The target was EthD, the ethyl tert-butyl ether degradation protein from Bacteroidota, or possibly one domain of it. Its site was a largely hydrophobic surface formed by helices, an adjoining loop and strand residues, with polar and charged side chains among them.

Target sequence: MATKLNFFLLIFAFTALTSCKSSQTKNSSATEIGMFKVSILYPNGEDKTFDMDYYEKKHMPMVAGFLGKNLKFYEITKGIAGRSPNDKVPFVAIGYFYIKDVAEYNKAIAQNRDAVISDFKNYTNIQPVVQISEVKQVGYLDVK

Starting design, an 83-residue minibinder: SDEIQALIDEVNDLAEQLADARLRYQFAYFFLQIIRKYSAPGDEEAGLMEENLEEDIEELEEEIEELEEALAEAKAKLAAAQQ

All structures and binding effects described here were computed, and none was measured. Each candidate carried one swap and was compared with the reference, the best design up to that point.

## Candidate 1: F30M

Phe30, on the binder's first helix, lay against the target's strand residues Val130 and Ile132. With methionine there, the candidate scored below the reference. It had no reliable pose, so a cost from trading a rigid ring for a flexible chain was only a guess.

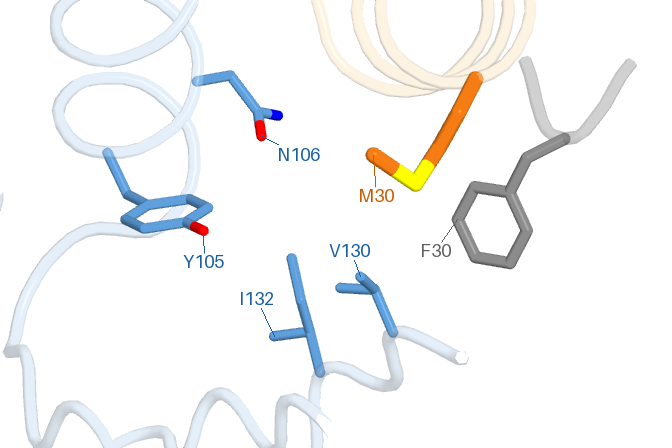
F30M beside target Val130 and Ile132, with the old side chain in gray, the new one in orange and target residues in blue. These views use one predicted model apiece and draw its polar contacts as dashes; the text counts only contacts that most of the models share.

## Candidate 2: F31Y

The binder's Phe31 rested on the target's helical residues Ile109, Ala110 and Arg113. Tyrosine was predicted to be harmful. The complex was uncertain, but the added hydroxyl may have been hard to bury without a hydrogen-bond partner.

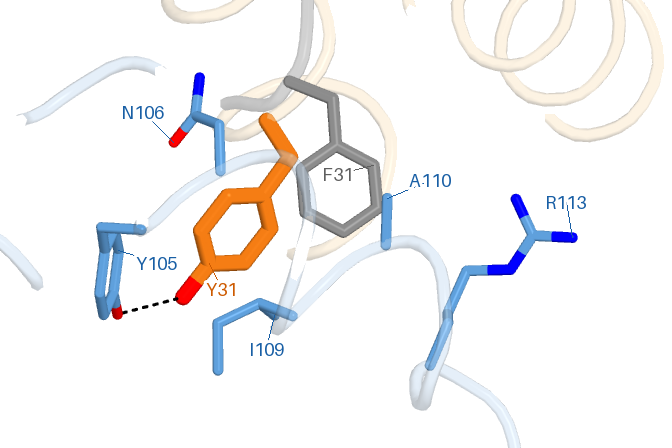
F31Y with target Ile109, Ala110 and Arg113.

## Candidate 3: I34T

A turn further along, binder Ile34 touched target Val102 and Asn106. The swap to threonine was expected to hurt. No dependable contacts emerged, though a smaller, polar side chain would probably cover Val102 less well.

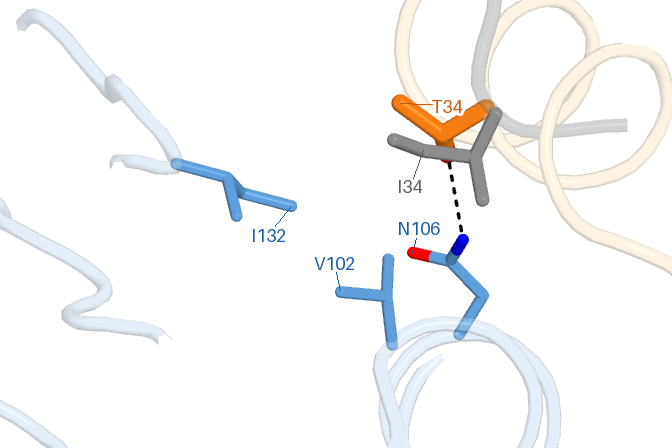
I34T with target Val102, Asn106 and Ile132.

## Candidate 4: R24I

Arg24, also on the binder's first helix, leaned on target Ile117. The isoleucine candidate was predicted to bind more weakly and could not be placed with confidence. Arginine's reach or charge may have mattered more than added hydrophobicity.

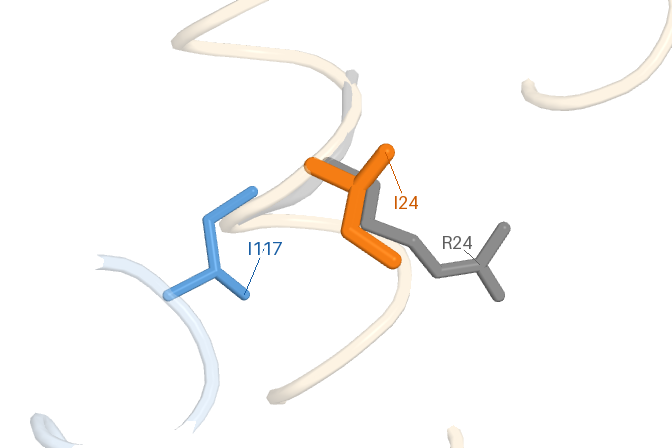
R24I laid onto the reference pose, beside target Ile117.

## Candidate 5: D56Y

On the binder's second helix, Asp56 only grazed target Arg113. Tyrosine scored below the reference. Its placement was unresolved, but removing a negative charge near the arginine was a plausible cost.

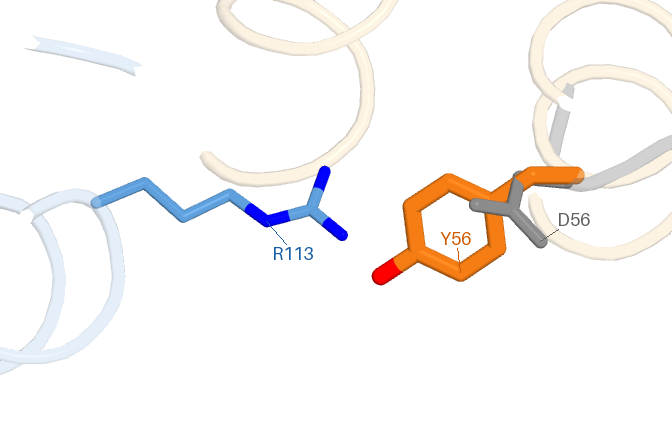
D56Y laid onto the reference pose, beside target Arg113.

## Candidate 6: L23F

Leu23, on the binder's first helix, sat against target Ile117 and Phe120. Phenylalanine was expected to hurt, and gave no trustworthy pose. Since the position remained hydrophobic, size or shape seemed the likelier problem.

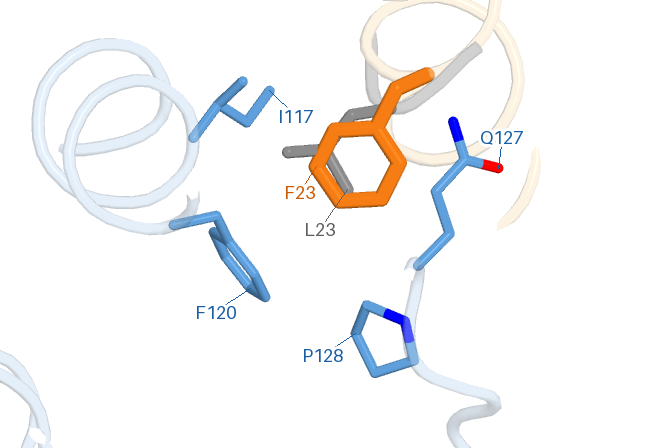
L23F with target Ile117, Phe120, Gln127 and Pro128.

## Candidate 7: F27V

The binder's Phe27 nestled among target Ile109, Val116, Ile117 and Phe120. Shrinking it to valine was predicted to be harmful. The geometry remained uncertain, but valine presumably could not match the ring's fit across this hydrophobic patch.

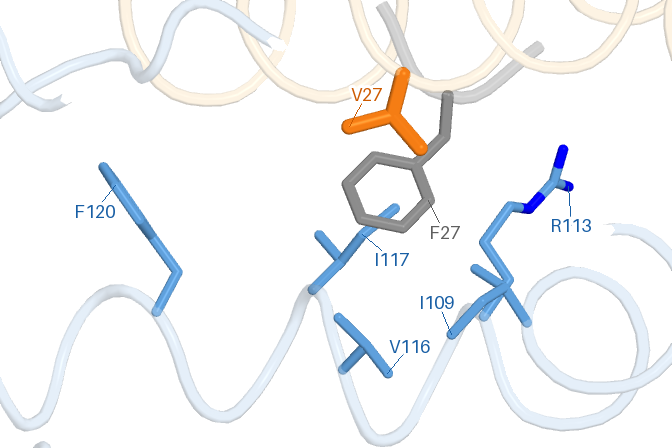
F27V with target Ile109, Val116, Ile117 and Phe120.

## Candidate 8: L23Y

Tyrosine replaced binder Leu23, the neighbor of target Ile117 and Phe120. This candidate scored below the reference, with no convincing pose. As with phenylalanine, a flat ring may have suited the space less well than a branched chain.

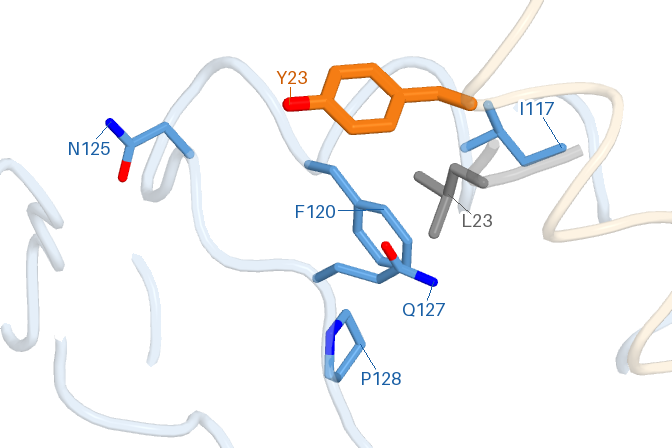
L23Y with target Ile117, Phe120, Asn125, Gln127 and Pro128.

## Candidate 9: D56E

This swap lengthened binder Asp56, which scarcely reached target Arg113, by one methylene. The candidate was predicted to bind more tightly and became the reference. Glu56 formed a salt bridge with Arg113, probably because the longer chain brought its carboxylate within range, a pairing unavailable to tyrosine.

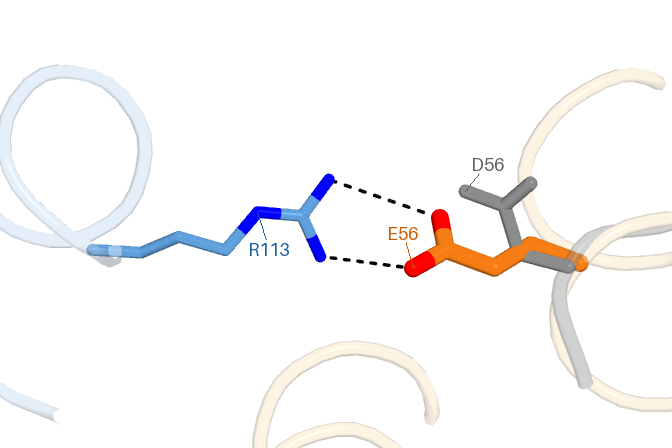
D56E with target Arg113.

## Candidate 10: L23V

With D56E carried forward, binder Leu23 touched target Gln127 as well as Ile117 and Phe120. Valine scored far below the new reference. No reliable complex was obtained, but valine is shorter and less comfortable in a helix, and either could have contributed.

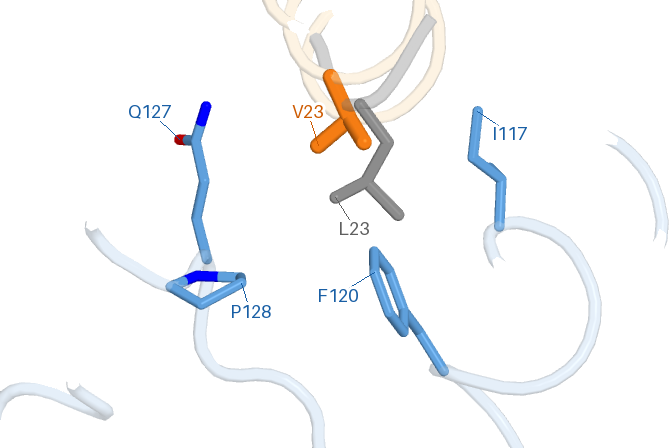
L23V with target Ile117, Phe120, Gln127 and Pro128.

## Candidate 11: L23Q

Glutamine put an amide where binder Leu23 met target Ile117, Phe120 and Gln127. It was predicted to be very harmful. Although the pose was doubtful, a polar group would probably pay to shed its water against such an oily surface.

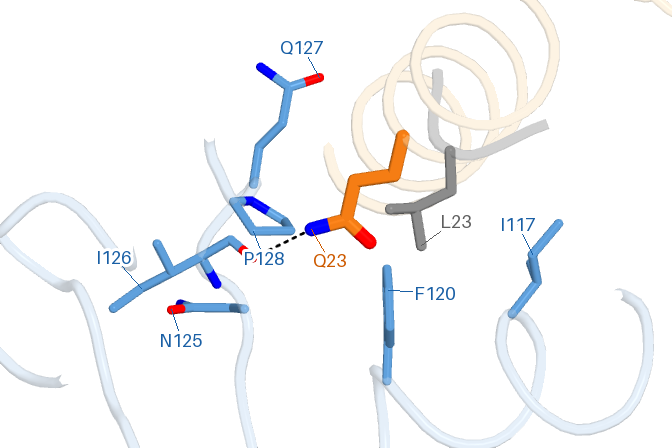
L23Q with target Ile117, Phe120 and Asn125 through Pro128.

## Candidate 12: L23A

Alanine trimmed binder Leu23 to a methyl group opposite target Ile117, Phe120 and Gln127. The candidate was predicted to bind much more weakly. It lacked a credible pose, and the simplest reading was that too little side chain remained to fill the space.

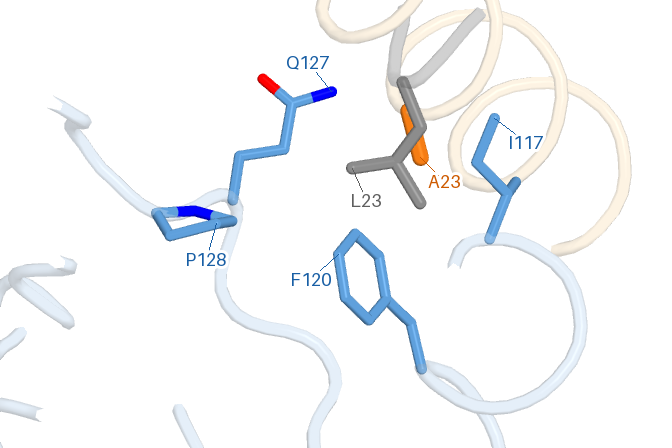
L23A with target Ile117, Phe120, Gln127 and Pro128.

## Candidate 13: A19F

Ala19, a turn before Leu23 on the binder, just brushed target Gln127. Phenylalanine was expected to help greatly, and A19F/D56E became the reference. Phe19 lay against target Phe120 and Lys121 and the loop residues Asn125, Ile126 and Gln127, with a backbone hydrogen bond to Gln127. The gain probably came from covering surface beyond alanine's reach, where the target's helix gave way to the loop.

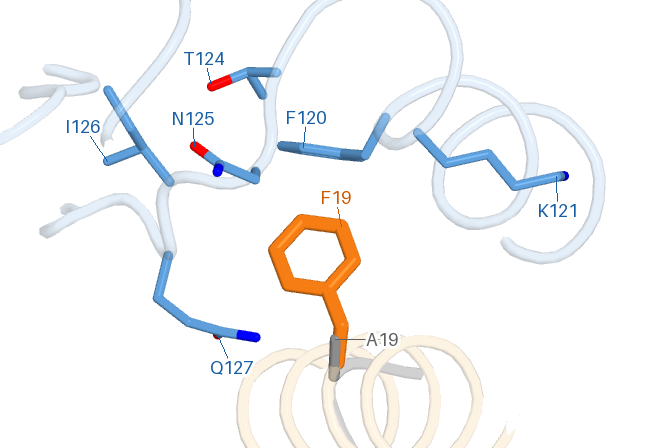
A19F with target Phe120, Lys121 and Thr124 through Gln127.

## Candidate 14: F27W

Tryptophan enlarged the ring of binder Phe27, which contacted target Ile109, Val116, Ile117 and Phe120. The candidate scored far below the reference. Trp27 kept Ile109 and reached Arg113 but left Val116, Ile117 and Phe120, while binder Phe31 gained packing against target Asn106. Taken with valine, this suggested a patch closely matched to phenylalanine's size.

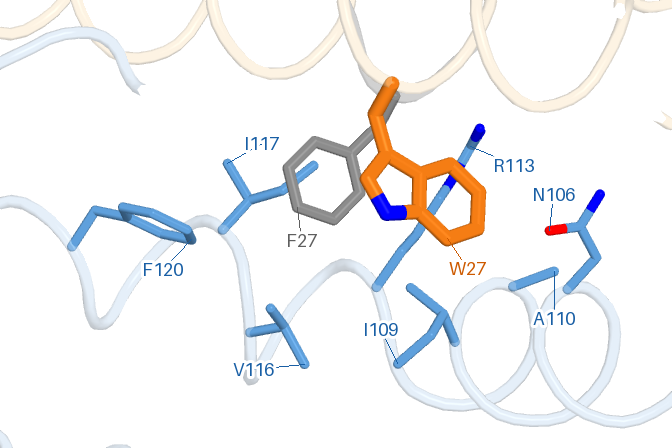
F27W with target Ile109, Arg113, Val116, Ile117 and Phe120.

## Candidate 15: R24F

In this reference, binder Arg24 made a salt bridge with target Asp114 besides touching Ile117. Phenylalanine was predicted to be harmful. The ring met target Arg113 and Ile117, and binder Phe27 also picked up Arg113, but the salt bridge was gone. As with isoleucine, hydrophobic surface apparently did not replace a long, charged side chain.

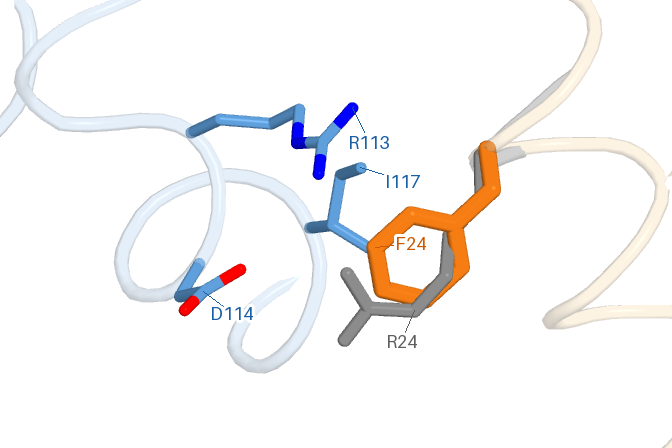
R24F with target Arg113, Asp114 and Ile117.

## Candidate 16: F30M

Methionine again replaced binder Phe30 over target Val130 and Ile132, now alongside A19F/D56E. It scored above the reference and was carried forward. Met30 kept the same partners, and binder Tyr38 gained contact with target Ala103. These contacts did not clearly explain the reversal from candidate 1; perhaps a flexible chain paid off only once the binder was better anchored elsewhere.

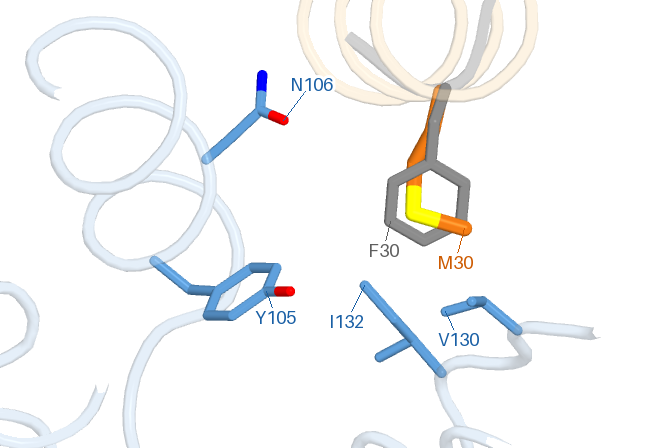
F30M with target Tyr105, Asn106, Val130 and Ile132.

## Candidate 17: L23Y

Tyrosine again replaced binder Leu23, which by now touched target Ile117, Phe120, Gln127 and Pro128. The swap was expected to hurt badly, and the reference stood. Tyr23 gained Val116 and lost Gln127. Binder Phe27 lost target Val116 and Phe120, and binder Phe31 traded its backbone hydrogen bond to target Asn106 for packing.

A new salt bridge from binder Glu16 to target Lys121 and a contact from binder Asp20 to target Ile117 did not make up the difference. The bulkier ring seemed to have displaced Phe27 from part of its patch.

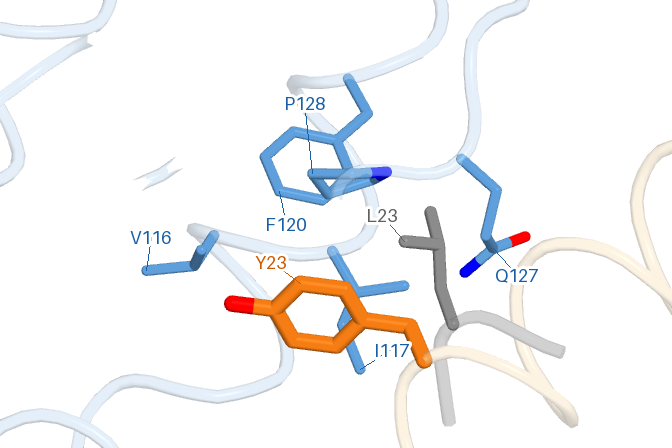
L23Y with target Val116, Ile117, Phe120, Gln127 and Pro128.

## The resulting design

The best design was A19F/F30M/D56E, which scored far above the start and had a confidently predicted interface.

Final sequence: SDEIQALIDEVNDLAEQLFDARLRYQFAYMFLQIIRKYSAPGDEEAGLMEENLEEEIEELEEEIEELEEALAEAKAKLAAAQQ

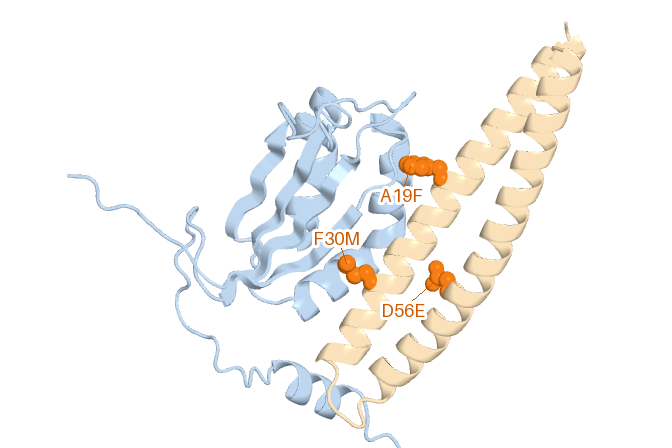
The whole final complex, with the target in pale blue, the binder in pale orange and the side chains that differ from the start as orange spheres.

The predictions favored a binder helix with a closely fitted hydrophobic face. At its center, Leu23 and Phe27 shared the target's Ile117 and Phe120. Toward one end, an aromatic ring at binder position 19 covered target Phe120 and the loop from Thr124 to Ile126. Toward the other, binder Phe31, Ile34 and Tyr38 followed the target's helical surface from Val102 to Arg113. Binder position 30 covered target Val130 and Ile132, with methionine preferred only once A19F/D56E was present.

Around that face, binder Arg22 and Gln26, neither of them varied, made backbone-mediated hydrogen bonds to target Gln127 and Pro128. The predictions preferred an acid at binder position 56 long enough to reach target Arg113. They also preferred arginine to the hydrophobic residues tried at 24, although its salt bridge was absent from the final model. They argued against aromatic, smaller or polar replacements for Leu23, against shrinking or enlarging Phe27, and against the hydroxyl-bearing swaps at 31 and 34.